# Designing an antibody Fv against LSm6

A loop tyrosine, surrounded by light-chain residues of the starting antibody Fv, is the landmark of this site on the U6 snRNA-associated Sm-like protein LSm6. Every complex described here is a computed model, and every binding outcome is predicted rather than measured.

Target sequence: MSEAESLDRIDPSKFLGGIIGSSVKVKLHNGVEYQGDLQTIDGYMNVALENGKEVIDNKVTKHYGDVFLRGNNVLYISEN

Starting Fv: VH: EVTLKESGPALVKPTQTLTLTCTFSGFSPSDRGNTIGWIRQPPGKALEWLANIYRRDFKIYNPSLKNRLTISKDTSKNQVVLTMTNMDPVDTATYYCARRHLLSFAVWGQGTMVTVSS VL: DIQMTQSPSSLSASVGDRVTITCLASEDIIFWLAWYQQKPGKAPKLLIYAASTLYSGVPSRFSGSGSGTDYTLTISSLQPEDFATYYCQQNAGMTLTFGGGTKVEIK

This is the structural model for those sequences.
Amino acid sequence: MSEAESLDRIDPSKFLGGIIGSSVKVKLHNGVEYQGDLQTIDGYMNVALENGKEVIDNKVTKHYGDVFLRGNNVLYISEN
Amino acid sequence: EVTLKESGPALVKPTQTLTLTCTFSGFSPSDRGNTIGWIRQPPGKALEWLANIYRRDFKIYNPSLKNRLTISKDTSKNQVVLTMTNMDPVDTATYYCARRHLLSFAVWGQGTMVTVSS
Amino acid sequence: DIQMTQSPSSLSASVGDRVTITCLASEDIIFWLAWYQQKPGKAPKLLIYAASTLYSGVPSRFSGSGSGTDYTLTISSLQPEDFATYYCQQNAGMTLTFGGGTKVEIK
């Protein structure tokens, strides 16, 4: 049995399209988190943020402005 | 309702720079989630994506043309501008601007034909 | 750069026929594919996004399917107004590519 059997799934196009322009958190596999306004995302999870901040242990550690994150480093994206 | 309209010269000489303007209504290029792209189509040939511009200054270009393309926006005029340098007869095409929605080009302008010839 | 190979380049069919058009991506595009219809002298119109979801106002005779690298547009019963050129487009990457197009002619 798979998770897909039991659930109405969120449409990925509506989810991704709906969060563009929102404030988001992007968690990387290395444990570092970036927060910012999502400019765009592609289907491979490559992410462009504006007003980007690096967050480690719930503390802002760096302010970047424009940030590009490669999808292979992205663990998840969530809306704030 | 969202509308887009392309404007620019119908005729350009080889080596000149083409400037095209996309004027839109029903949204702003600075609005959250809005993306404007440019696509061209040579007569009788396939569509070719040229560039996207996102909410602010983030831009993505077709890699094969990126040294010749510049995309920018003027939010005060609801306009997106594409420039293409060193025009050649092979660049003769209909040029479209389009709004990206649901990660797809959902609303298109009518297109503007640009002929490159001496 | 993700290449999209669309086939056939043209076809002829009768009203009422089932028509199938395919796109092959050079790499897995994870359902991030759109289909467009373009009539002569007009801008393209979006038919299907996310491989299989009909855009608003598109007749139910149009459907999309596929996964991985292989995607299909089907017209279940061809109508006279379906005479057009059809394009697929991957939107999986940051750079976008269209297929070469399929011209559908009605006999």

H: and L: mark the binder's heavy and light chains, and target residues have no prefix. Numbering is sequential along each chain and follows no antibody scheme. Each round is compared with the baseline, the best design so far.

Round 1. L:W32 in CDR-L1 rests against P12, S13, L16 and G43. What is the predicted effect of L:W32F on binding? Result: Positive. Phenylalanine keeps these contacts except S13, which H:L103 picks up, and H:R55 gains a salt bridge to E50. The smaller ring may let neighboring loops settle more comfortably on the target. The substitution joins the baseline.

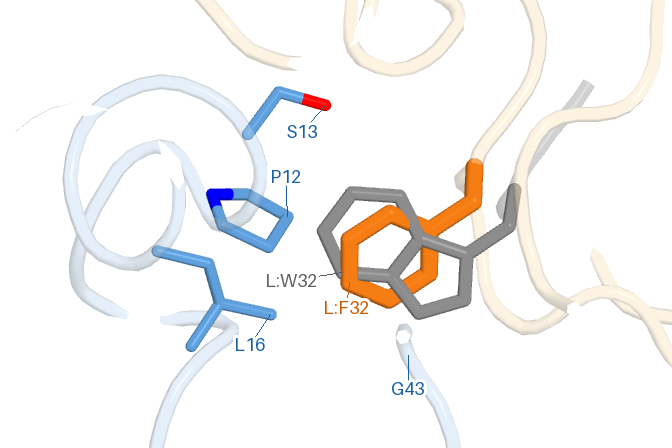
L:W32F beside P12, S13, L16 and G43, with the old side chain gray, the new one orange and target residues blue. Dashes in these pictures mark polar contacts in a single prediction; the description keeps to bonds found in a majority of the models.

Round 2. H:R55 in CDR-H2 pairs with E50, and L:I30 in CDR-L1 lies against Y44. What would you expect H:R55K/L:I30W to do to binding strength? Result: Probably weaken it greatly. The variant has no reliable modeled position on the target, so its contacts cannot be read. Tryptophan may crowd the Y44 loop, but neither substitution can be blamed alone. Both are dropped.

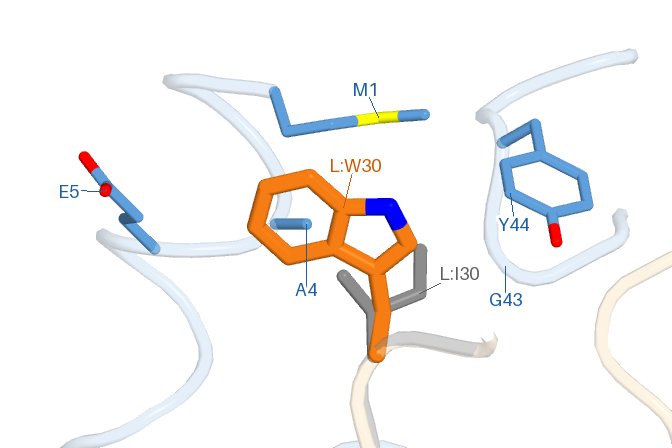
L:I30W, overlaid on the baseline pose, with M1, A4, E5, G43 and Y44.

Round 3. H:I60 in CDR-H2 makes no lasting contact with the target. Might the H:I60A variant be expected to bind more poorly? Result: Yes, far poorer binding is expected. Again the bound arrangement is uncertain. Direct contacts do not explain the loss, though isoleucine may brace the loop from within the antibody. The baseline stands.

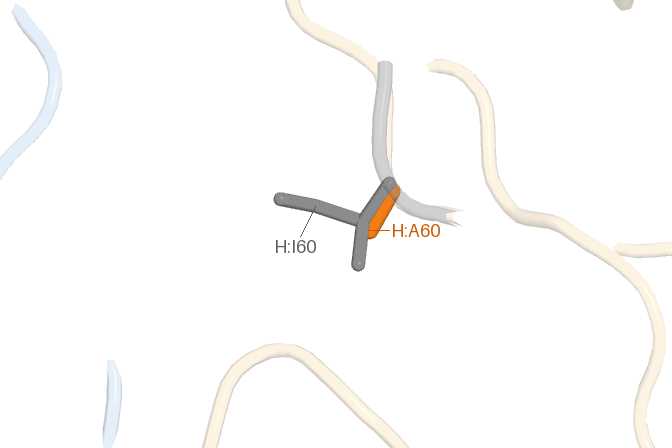
H:I60A, overlaid on the baseline pose, with no target residue near enough to draw.

Round 4. H:R55 forms its salt bridge with E50, while H:L103 in CDR-H3 touches the helix residues S13, L16 and G17. What is the predicted effect of H:R55W/H:L103Y? Result: Strongly positive. H:W55 trades the salt bridge for packing against G21 and Q39 and a hydrogen bond to the Q39 backbone. H:Y103 keeps the helix contacts, reaches I20 and hydrogen-bonds to the I41 backbone. The backbones of H:R56 and H:D57 also bond to Q39, while H:R32 leaves G18, S22 and E79 for the G21 backbone. Aromatic side chains with a hydrogen-bond donor plausibly suit this exposed backbone, although their separate shares are unknown. Both are carried forward.

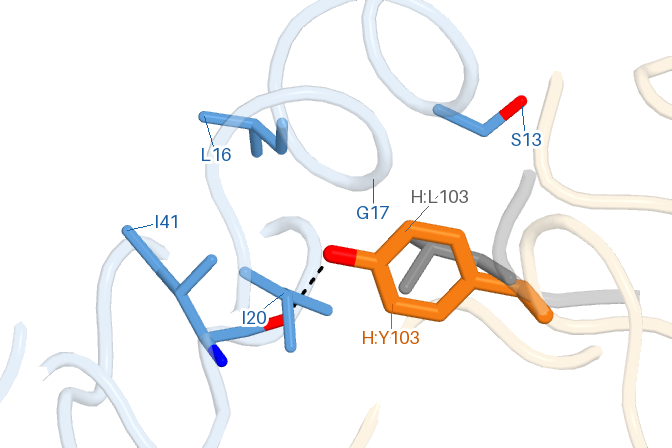
H:L103Y with S13, L16, G17, I20 and I41.

Round 5. L:F31 in CDR-L1 leans on P12. What, if anything, would you expect L:F31L to do to binding? Result: Probably nothing. Leucine only grazes P12, and Q39 loses its contacts with H:Y54 and H:D57, suggesting that these interactions contribute little. The baseline is unchanged.

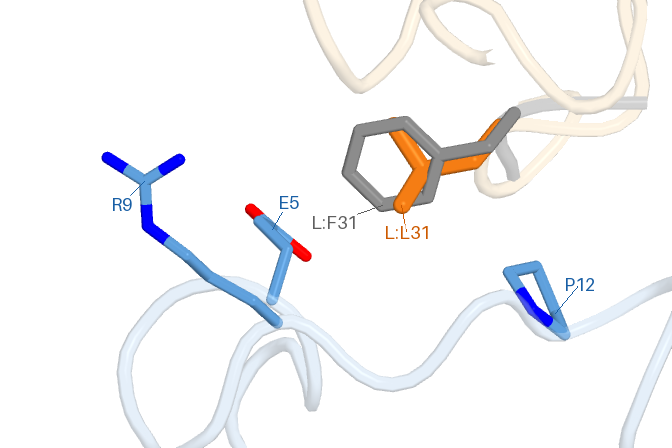
L:F31L with E5, R9 and P12.

Round 6. H:R100 in CDR-H3 has no consistent partner on the target. Might H:R100A be expected to weaken binding? Result: No; the variant should bind better. Alanine has no steady partner either, but H:W55 now touches D37 and moves its hydrogen bond from the backbone of Q39 to that of L38. L:M94 reaches F68, while H:Y54 and H:D57 let go of Q39. The benefit seems indirect, perhaps because removing a long, charged side chain lets the loops shift. The baseline takes up H:R100A.

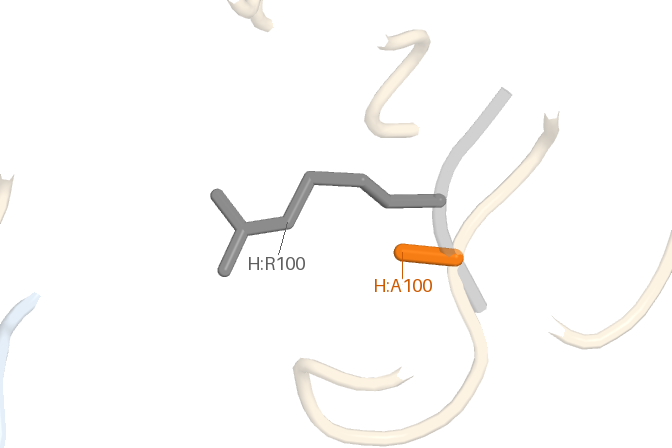
H:R100A, with no target residue near enough to draw.

Round 7. L:I29 in CDR-L1 just brushes Y44. What is the predicted effect of L:I29V? Result: Neutral. Valine makes the same faint contact, so the extra carbon of isoleucine apparently adds little. The substitution is not kept.

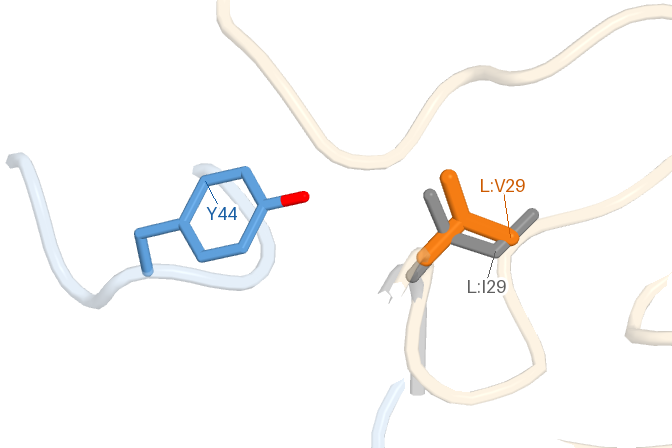
L:I29V with Y44.

Round 8. L:G93 in CDR-L3 has only glancing contact with D42 and Y44. What would you expect L:G93S to do to binding strength? Result: Probably nothing. Serine is equally marginal. L:M94 loses its backbone hydrogen bond to D42 and H:Y54 regains Q39, changes that may be minor or may offset each other. Glycine stays.

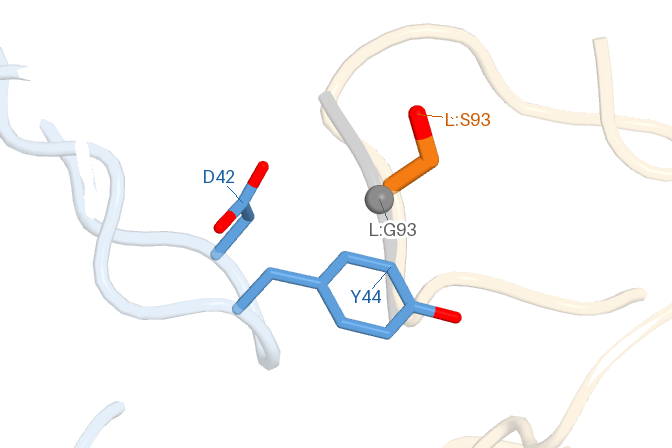
L:G93S with D42 and Y44.

Round 9. L:I30 sits against G43 and Y44. Might the L:I30R variant be expected to bind more poorly? Result: No; binding should be similar. Arginine still lies along Y44 and hydrogen-bonds to the G43 backbone, while H:L102 loses K14. Its flexible hydrocarbon stem can probably stand in for isoleucine. The baseline holds.

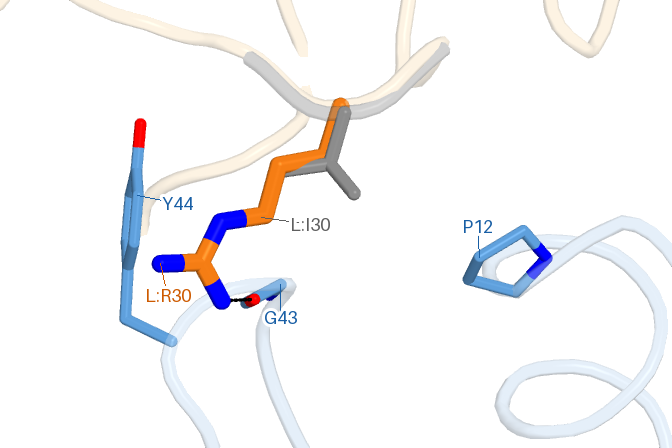
L:I30R with P12, G43 and Y44.

Round 10. H:R56 in CDR-H2 touches Q39 and E50 and bonds to Q39 through its backbone, and L:F31 touches P12. What is the predicted effect of H:R56L/L:F31L? Result: Neutral. H:L56 preserves arginine's contacts and adds D37, L:L31 meets P12, and H:Y54 picks up Q39. A backbone hydrogen bond needs no particular side chain, which may be why arginine is replaceable here. Neither substitution is adopted.

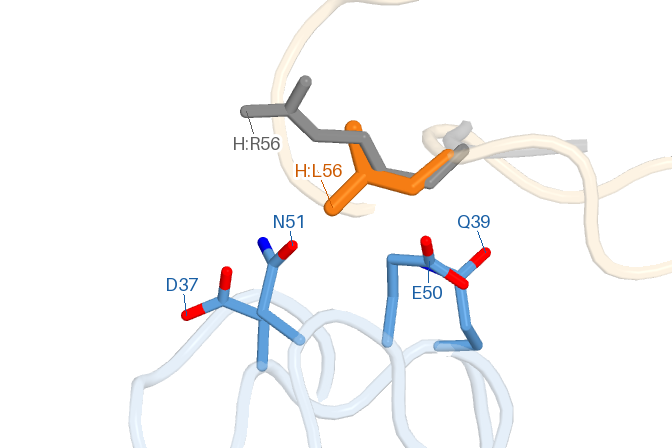
H:R56L with D37, Q39, E50 and N51.

Round 11. H:R32 in CDR-H1 covers G21 and hydrogen-bonds to its backbone. What would you expect H:R32K to do to binding? Result: Probably nothing. Lysine keeps the packing and the charge but loses the hydrogen bond, which therefore seems dispensable. Arginine remains in the baseline.

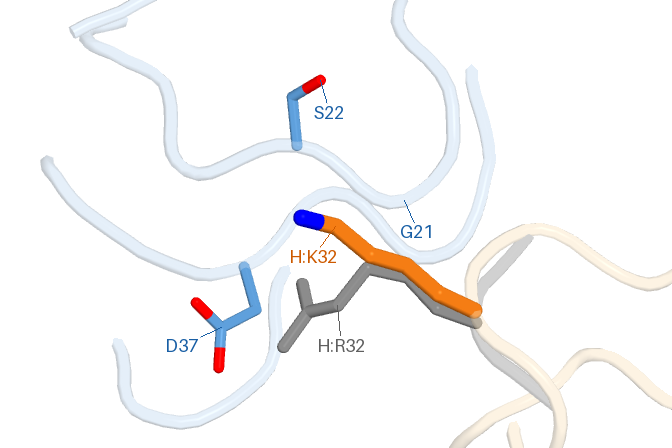
H:R32K with G21, S22 and D37.

Round 12. H:Y103 nestles against S13, L16, G17 and I20 and hydrogen-bonds to the I41 backbone. Might the H:Y103F variant be expected to bind more poorly? Result: Yes, poorer binding is expected. Phenylalanine retains the packing, and both it and L:M94 now touch I41, but the hydrogen bond is gone. Because only the hydroxyl is removed, that bond is the likely source of tyrosine's advantage. Tyrosine stays.

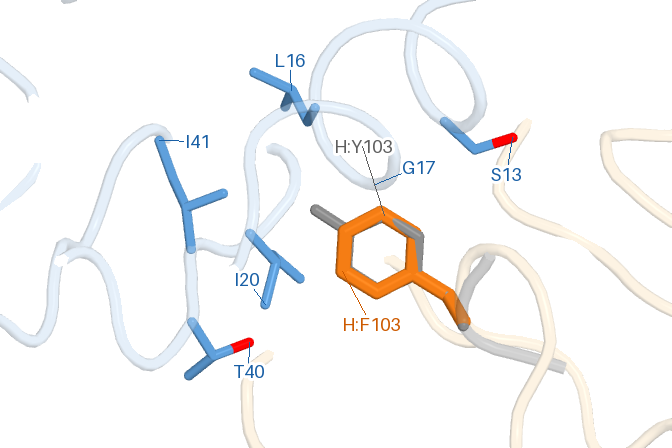
H:Y103F with S13, L16, G17, I20, T40 and I41.

Round 13. In CDR-L3, L:G93 skims D42 and Y44, while L:M94 lies across T40, D42, N46 and F68 with its backbone bonded to D42. What is the predicted effect of L:G93S/L:M94F? Result: Neutral. Serine remains peripheral, and phenylalanine keeps methionine's contacts and adds I41. H:W55 shifts from D37 and L38 back to the Q39 backbone, and H:Y54 and H:D57 regain Q39. The patch seems to accommodate either large hydrophobic side chain. The baseline is retained.

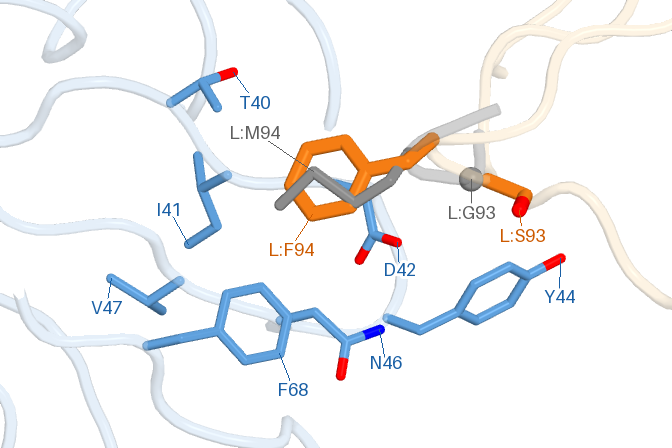
L:G93S/L:M94F with T40, I41, D42, Y44, N46, V47 and F68.

Round 14. L:F32 now touches P12, S13 and G43. What would you expect the reversion L:F32W to do to binding strength? Result: Probably weaken it. Tryptophan adds L16, and L:M94 reaches I41, but H:L102 loses G17. H:W55 exchanges D37 and L38 for I20 and the Q39 backbone. Consistent with round 1, the larger ring may disturb the fit of other loops even while touching more of the target itself. Phenylalanine is kept.

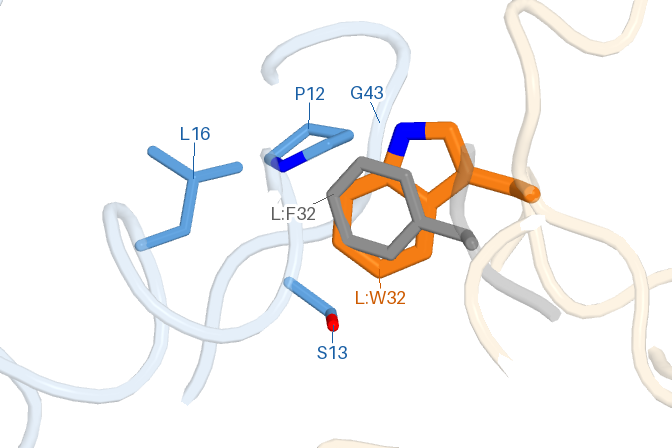
L:F32W with P12, S13, L16 and G43.

Round 15. L:T53 in CDR-L2 touches K14 and hydrogen-bonds to it. Might the L:T53D variant be expected to bind more poorly? Result: No; binding should be similar. Aspartate forms a salt bridge with K14 but also approaches the negatively charged D11, so attraction and repulsion may cancel. Elsewhere, H:Y54 gains Q39 and L:F31 loses P12. The substitution is left out.

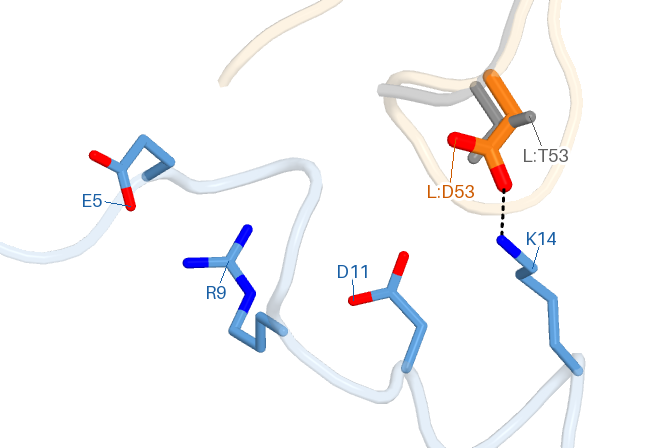
L:T53D with E5, R9, D11 and K14.

The best design overall comes from round 6 and carries H:R55W/H:R100A/H:L103Y/L:W32F. It is predicted to bind far better than the starting Fv, and its interface is modeled with confidence.

Final Fv: VH: EVTLKESGPALVKPTQTLTLTCTFSGFSPSDRGNTIGWIRQPPGKALEWLANIYWRDFKIYNPSLKNRLTISKDTSKNQVVLTMTNMDPVDTATYYCARAHLYSFAVWGQGTMVTVSS VL: DIQMTQSPSSLSASVGDRVTITCLASEDIIFFLAWYQQKPGKAPKLLIYAASTLYSGVPSRFSGSGSGTDYTLTISSLQPEDFATYYCQQNAGMTLTFGGGTKVEIK

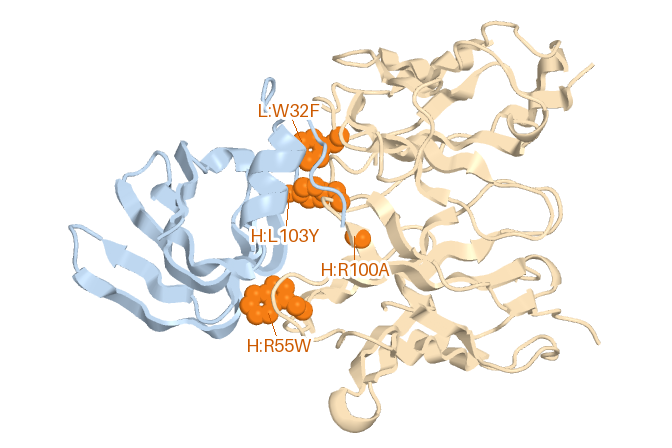
The whole final complex, with the target pale blue, the binder pale orange and side chains that differ from the start as orange spheres.

The predictions favor a binder that combines aromatic packing with hydrogen bonds to the target's backbone. The clearest case is H:Y103, whose ring covers the helix and whose hydroxyl reaches I41. H:W55 lies over G21, D37 and Q39, though its benefit is seen only together with H:Y103. Beside P12 and G43, L:F32 is preferred to the bulkier tryptophan in both backgrounds tested. H:Y54 and H:F58 pack around T40, and the backbones of L:D28 and L:A92 hold Y44 and G43, but none of these binder residues is varied.

Other positions appear more tolerant. Isoleucine or arginine serves at L:30, methionine or phenylalanine at L:94, arginine or leucine at H:56, and arginine or lysine at H:32. Away from direct contact, the models favor keeping H:I60 and having alanine in place of H:R100. They argue against removing the H:Y103 hydroxyl, restoring L:W32, trimming H:I60 to alanine or introducing H:R55K/L:I30W, and they show no gain from an aspartate that pairs with K14 while sitting close to D11.